# Reading a nanobody interface, one substitution at a time

Target, the tail terminator from Microbacterium (possibly a single domain of it): MDDATLTKTICAALGRIPGWIWDENAEYPPDRIGVYYGAIPDKPDRAVGVRMYSIPVDDENTERIRRVQARIRGSRHDRADADRLATITRAVLVAMLPPAGISEILFYSTGDLGSDNNQREQRTENFTVSLDNQESAS

Starting binder, a 117-residue nanobody: QVQLQESGGGLVQPGGSLRLSCAASGSIFSADAVGWYRQAPGKQREPVAISLRDGITYYAEPVKGRFTISRDNAQNKVYLQMNSLKPEDTAVYYCWLLRENDTTASWGQGTQVTVSS

A model of the two together, with the target as the first chain:
Amino acid sequence: MDDATLTKTICAALGRIPGWIWDENAEYPPDRIGVYYGAIPDKPDRAVGVRMYSIPVDDENTERIRRVQARIRGSRHDRADADRLATITRAVLVAMLPPAGISEILFYSTGDLGSDNNQREQRTENFTVSLDNQESAS
Amino acid sequence: QVQLQESGGGLVQPGGSLRLSCAASGSIFSADAVGWYRQAPGKQREPVAISLRDGITYYAEPVKGRFTISRDNAQNKVYLQMNSLKPEDTAVYYCWLLRENDTTASWGQGTQVTVSS
Repeated sequence: MDDATLTKTICAALGRIPGWIWDENAEYPPDRIGVYYGAIPDKPDRAVGVRMYSIPVDDENTERIRRVQARIRGSRHDRADADRLATITRAVLVAMLPPAGISEILFYSTGDLGSDNNQREQRTENFTVSLDNQESAS
Repeated sequence: QVQLQESGGGLVQPGGSLRLSCAASGSIFSADAVGWYRQAPGKQREPVAISLRDGITYYAEPVKGRFTISRDNAQNKVYLQMNSLKPEDTAVYYCWLLRENDTTASWGQGTQVTVSS
């Protein structure tokens, strides 16, 4: 599974959350939580961007390991909203049955990016993804 | 890891109701999120209902207004009340939870719900 396909698979899983949307071919309704491949735009306020970041260098099977980050931005003047969106993101990604080509998704860390100039709090949720070359039960 | 056991599934006619229960074994520390997923034959597992620690709940669109998630933290149980059941609700229903600092969720083995006349 290449990096773009992995990233879009994760975006699709988040887009199935009620009130969230992932659609590469459409503008999003303003009342939805927008899921994005990569950077999050200025609108809507509530958004989650998914990207790859530095591959771990100290594991024997590093070509099968990916680091994936969800960057979450909550509604204005509501720190708890950012925390709730981050918790839902983490819960969904670690709770889903891994799709074909992925053997596991493990939560790694949470980051606190503070607020932006529009008082929207941002968090990161970071995951290690292990890729599978063949089907296995575990 | 917490062991989870679902119960309350079965065969029910359209329009009927079922209440699913999920009991956690051993000690449960705190859950950031608990919920229910379902998997129909030939389909991907999908979220049904999610309850956060602060009581905020999320429901999949096809079940909104018909299903209600609740939790009993004192008894380490999670419930799913399913009303107005439809044939498309036929699936294996899985309980899951995510504790603070867990790297992955704990899952039950599932309980079958079959809605047919």

Residues are numbered sequentially along each chain, not by an antibody scheme. The site centers on a helical stretch of the target, where R84 and R90 supply positive charge and I88, A91, V94 and A95 offer nonpolar surface. Nearby are its strand residues L106 and F107 and loop residues including I17, P18 and L97.

All structures and binding changes here come from computer prediction, not laboratory measurement. Each step modifies the reference, meaning the best design so far, and is compared with it.

## Step 1: L52→E

The binder's L52, in CDR2, rests against target R84 and I88. With glutamate there, predicted binding is far weaker, and the starting design remains the reference. No reliable binding geometry emerges. Although glutamate could pair with arginine, it probably gives up useful nonpolar packing and puts a charge beside I88.

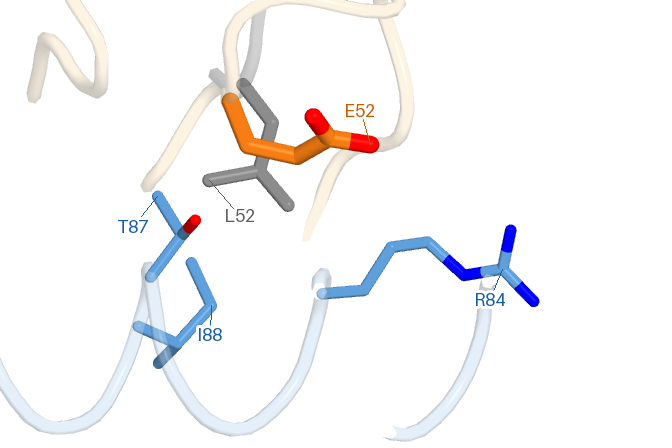
L52→E beside target R84, T87 and I88, with the old side chain gray, the new one orange and target residues blue. Here and below, any dashes link polar atoms that lie close in one sampled model; a bond that most other predictions lack is treated as absent in the text.

## Step 2: T103→F

In CDR3, T103 contacts target L106 and forms a backbone-to-backbone hydrogen bond with target F107. Phenylalanine lowers predicted affinity and is dropped. The complex cannot be modelled confidently, so the cause is uncertain, but a ring may be awkward where the two backbones meet.

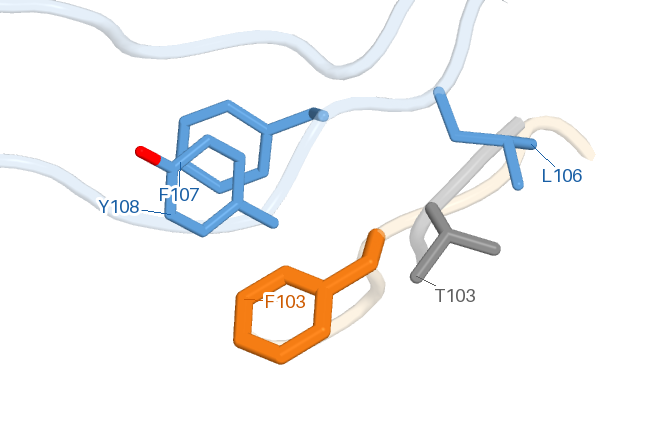
T103→F with target L106, F107 and Y108.

## Step 3: L52→F/D54→E/R99→K

In CDR2, L52 lies on target R84 and I88, and D54 forms a salt bridge with R84. In CDR3, R99 grazes target R90. The modelled interface deteriorates sharply, so the reference stands.

The variant has no dependable placement. All three substitutions preserve charge, which points toward shape or reach as the problem, though none can be singled out.

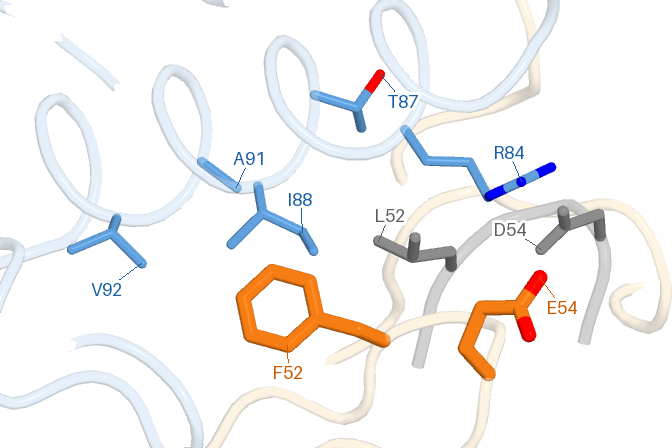
L52→F and D54→E near target R84, T87, I88, A91 and V92.

## Step 4: Y59→V

CDR2's Y59 only brushes target P18. Predicted binding is essentially unchanged with valine, and the reference keeps its tyrosine. V59 brushes P18 too, while the binder's D54 gains packing against target R84. The ring appears to contribute little here.

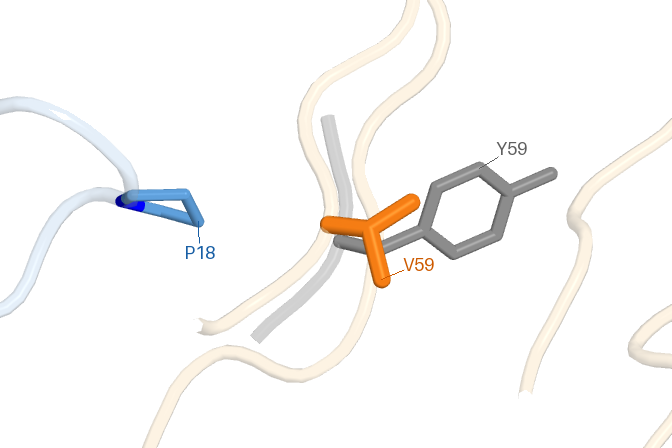
Y59→V next to target P18.

## Step 5: A33→F

The small A33, in CDR1, makes marginal contact with target A91. Predicted affinity is lower with phenylalanine, which is not kept. The model finds no convincing arrangement, perhaps because there is too little room for a ring against the helix.

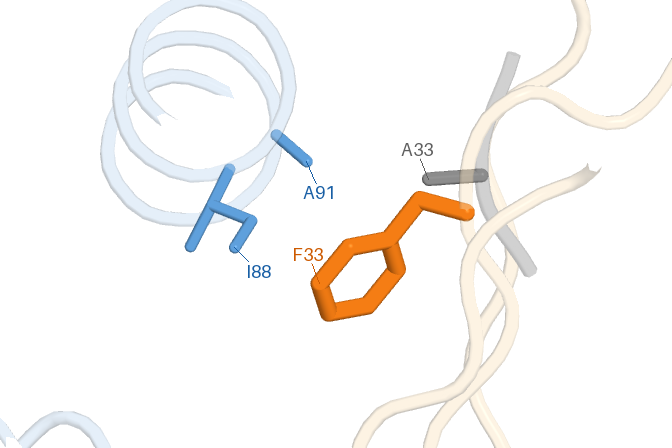
A33→F with target I88 and A91.

## Step 6: A105→F

CDR3's A105 sits against target V94 and A95. Enlarging it to phenylalanine weakens predicted binding, so alanine stays.

F105 touches the same two residues. The binder's Y37 gains contact with target M96, but its L98 loses target V94. The ring may simply displace a well-placed neighbor.

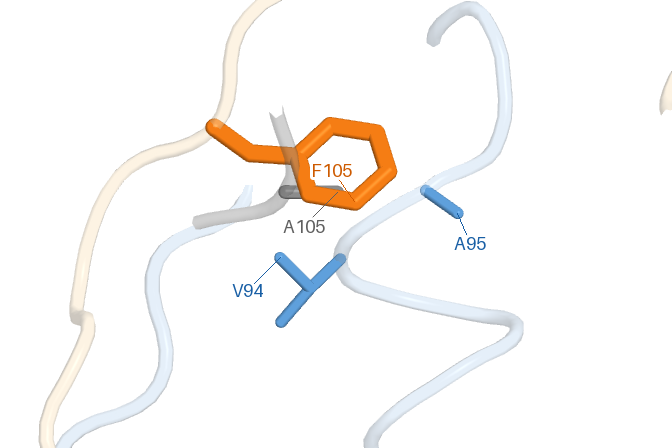
A105→F against target V94 and A95.

## Step 7: D102→W

D102, in CDR3, lightly touches target R90 and F107. The modelled interface deteriorates with tryptophan, and the variant is set aside. Its position on the target is uncertain. Added bulk and the loss of a negative charge near R90 are both possible causes.

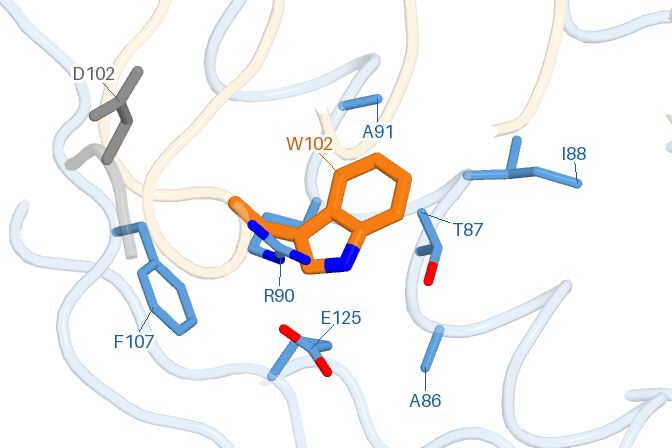
D102→W, overlaid on the earlier design's pose, with target A86, T87, I88, R90, A91, F107 and E125.

## Step 8: D32→I/W96→Y/E100→K

CDR1's D32 forms a salt bridge with target R90. In CDR3, W96 covers target A91 and A95, while E100 has no consistent partner. Predicted binding is stronger, and this variant becomes the reference.

I32 packs against target T87 and R90, the backbone of K100 hydrogen-bonds to R90, and Y96 only skims A91 and A95. The binder's D54 gains packing on target R84, while its A105 loses target A95. Arginine has a hydrocarbon stem as well as a charged tip, so packing may compensate for the lost salt bridge. This step cannot divide the credit among the three substitutions.

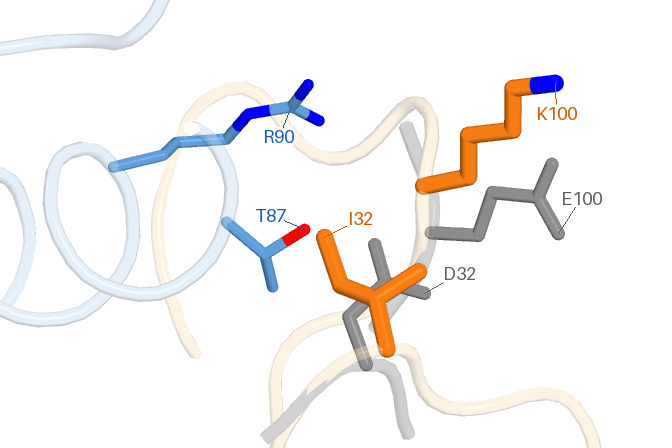
D32→I and E100→K with target T87 and R90.

## Step 9: I56→Q/Y96→M/T103→Y

The binder's I56, in CDR2, leans on target R84, Y96 skims target A91 and A95, and T103 shares a backbone hydrogen bond with target F107. Predicted affinity is much lower, and all three substitutions are discarded.

Y103 preserves the hydrogen bond, but Q56 hardly reaches R84 and M96 has no stable contact. Loosening at both ends of the helical site may explain the result, though the individual effects are unknown.

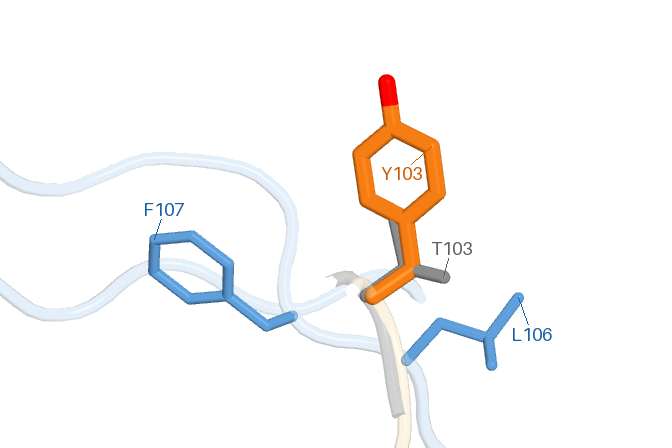
T103→Y beside target L106 and F107.

## Step 10: Y59→F/L98→M/T104→I

The binder's Y59 grazes target P18. In CDR3, L98 spans target R90, A91 and V94, and T104 rests on target L106. The modelled interface deteriorates greatly, leaving the reference in place.

F59 still grazes P18, M98 loses its packing on V94, and I104 only brushes V94 and L106. In CDR2, I50 loses target I88 and Y58 loses target I17, while L52 gains I88. Changes this widespread suggest that the binder sits differently.

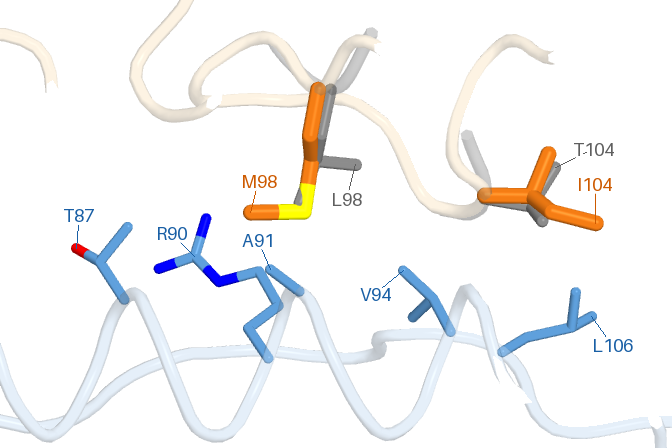
L98→M and T104→I among target T87, R90, A91, V94 and L106.

## Step 11: L98→F

Here the binder's L98, lying across target R90, A91 and V94, is replaced alone. Predicted binding is far weaker, so leucine is retained.

F98 reaches all three partners, yet CDR2 loses the contacts of I50 with target I88, D54 with target R84 (its packing) and Y58 with target I17, gaining only L52 with I88. A ring may prop the binder at a less favorable angle: keeping local contacts does not guarantee the same overall fit.

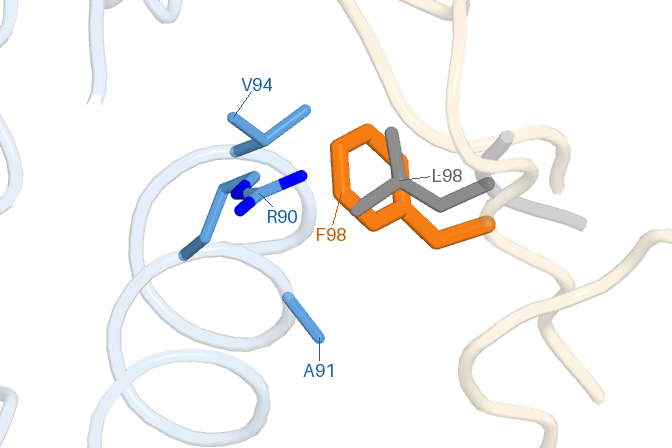
L98→F against target R90, A91 and V94.

## Step 12: Y59→V

The binder's Y59, still at the fringe of target P18, now becomes valine in the design from step 8. Predicted affinity is higher, making this the new reference.

V59 touches P18 just as lightly, so the contacts do not explain the gain. The same substitution is neutral in step 4, suggesting that its effect depends on the rest of the binder.

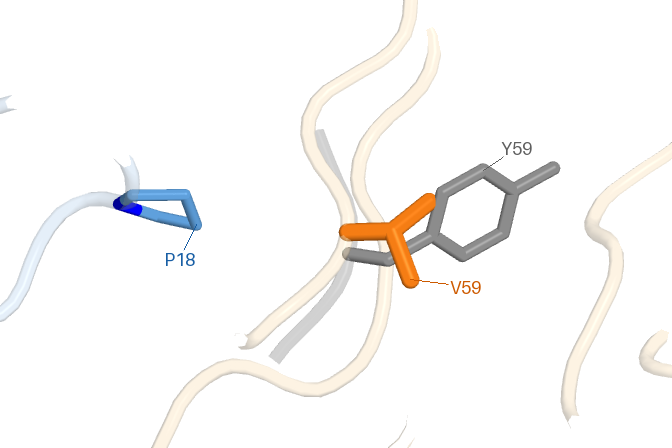
Y59→V beside target P18.

## Step 13: Y58→L/L98→V/T103→M

CDR2's Y58 bridges target I17 and I88. The binder's L98 covers target R90, A91 and V94, and T103 hydrogen-bonds to the backbone of target F107. Together the substitutions weaken predicted binding, and none is carried forward.

L58 trades I17 for target P18, V98 loses R90, and M103 packs on R90 and F107 without the hydrogen bond. The binder's I32 also loses R90, amid other gains and losses. The new packing apparently fails to make up for what is lost.

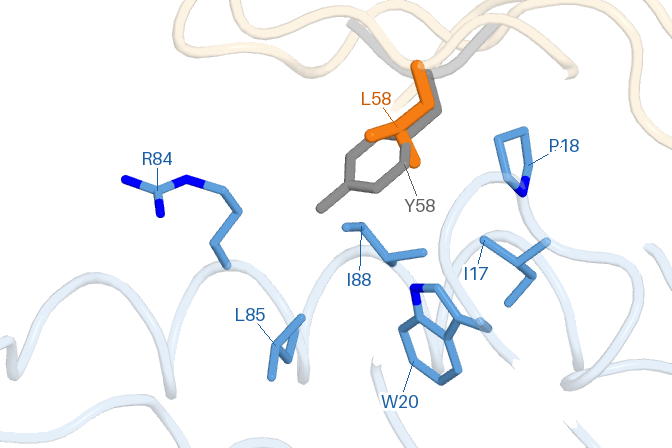
Y58→L among target I17, P18, W20, R84, L85 and I88.

## Step 14: Y96→W

In the current reference, the binder's Y96 packs on target A91 and A95 and hydrogen-bonds to the backbone of A91. Restoring tryptophan lowers predicted affinity, so tyrosine stays.

W96 keeps its packing on A91 but loses A95 and the hydrogen bond, while the binder's L52 gains target I88. Tyrosine's hydroxyl probably provides an anchor that tryptophan cannot reproduce, which suggests that Y96 contributes to the gain in step 8.

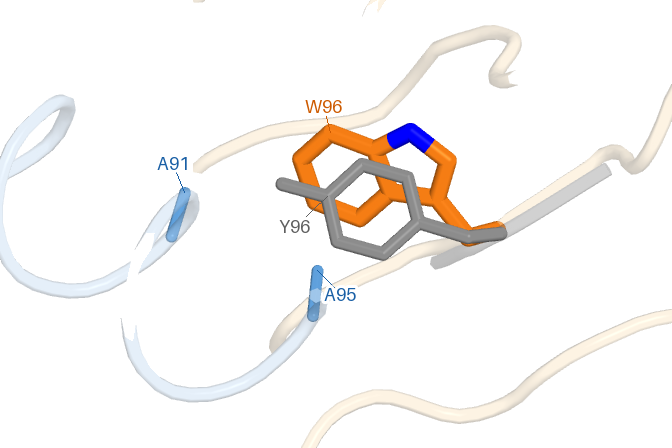
Y96→W with target A91 and A95.

## Step 15: I56→T

The binder's I56 lies against target R84. With threonine, the modelled interface improves, and the variant takes over as the reference.

T56 still packs on R84, and the binder's L52 gains target T87. Threonine keeps isoleucine's branching near the backbone but is smaller and more polar, which may suit a charged neighbor. Polarity alone seems insufficient, since the longer glutamine in step 9 barely holds this contact.

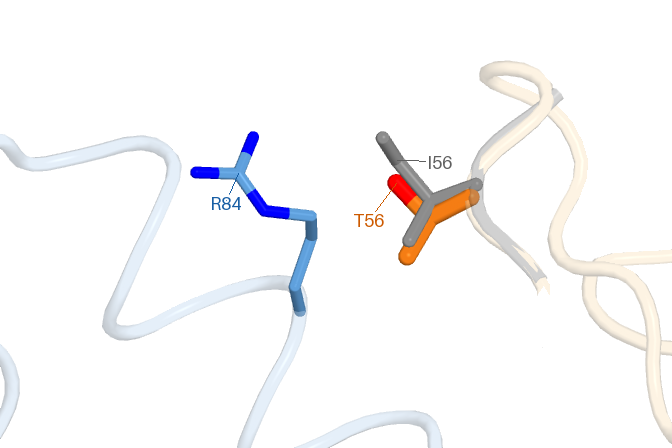
I56→T against target R84.

## Step 16: Y96→W

With T56 in place, the binder's Y96 again contacts target A91 and A95 and hydrogen-bonds to A91's backbone. This time tryptophan makes predicted binding much weaker, and the reference is unchanged.

W96 packs only on A91. The binder's L52 gains target I88, but its Y58 loses target I17 and its framework R45 loses a hydrogen bond to the backbone of target A95. Tyrosine may therefore help position distant parts of the interface.

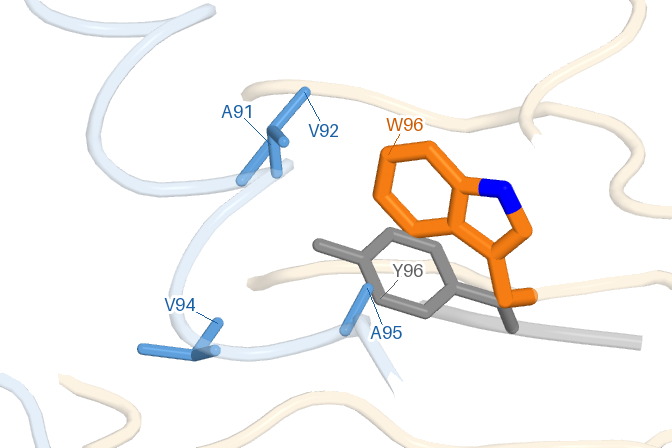
Y96→W near target A91, V92, V94 and A95.

## The resulting design

The best design is the reference from step 15, carrying D32→I/I56→T/Y59→V/W96→Y/E100→K. Its interface is confidently modelled, and its predicted binding is far stronger than the starting nanobody's.

Final sequence: QVQLQESGGGLVQPGGSLRLSCAASGSIFSAIAVGWYRQAPGKQREPVAISLRDGTTYVAEPVKGRFTISRDNAQNKVYLQMNSLKPEDTAVYYCYLLRKNDTTASWGQGTQVTVSS

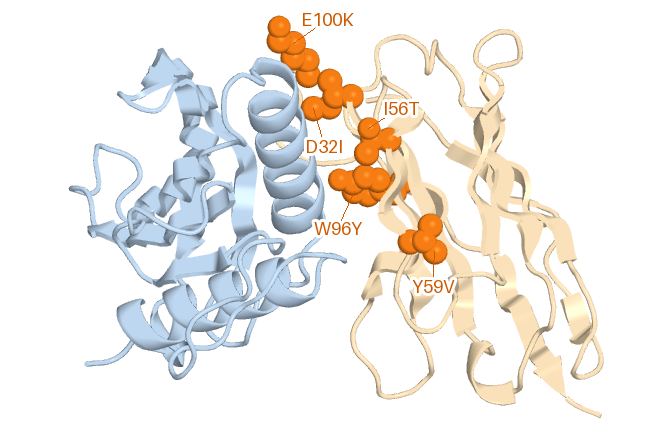
The whole final complex, with the target pale blue, the binder pale orange and side chains that differ from the start as orange spheres.

## What this target wants from a binder

The predictions favor closely fitted side chains along the target helix. Around target R84, T87 and I88, that means the binder's nonpolar I50, L52 and Y58, a compact threonine at 56, and D54 for the salt bridge. Valine is favored at binder position 59, for reasons that remain unclear.

Across target R90, A91, V94 and A95, the clearest preferences are the binder's L98 for shape and Y96 for packing and a hydrogen bond. Its I32 and K100 engage R90, though they are tested only as part of a group. Framework Y37, R45 and W107 gather around target A95, while the binder's T103 and T104 hold the target strand at F107 and L106.

The predictions argue against glutamate at binder position 52, tryptophan at 96, and large rings introduced at 33, 98, 102, 103 or 105. On this surface, precise fit appears to matter more than added bulk.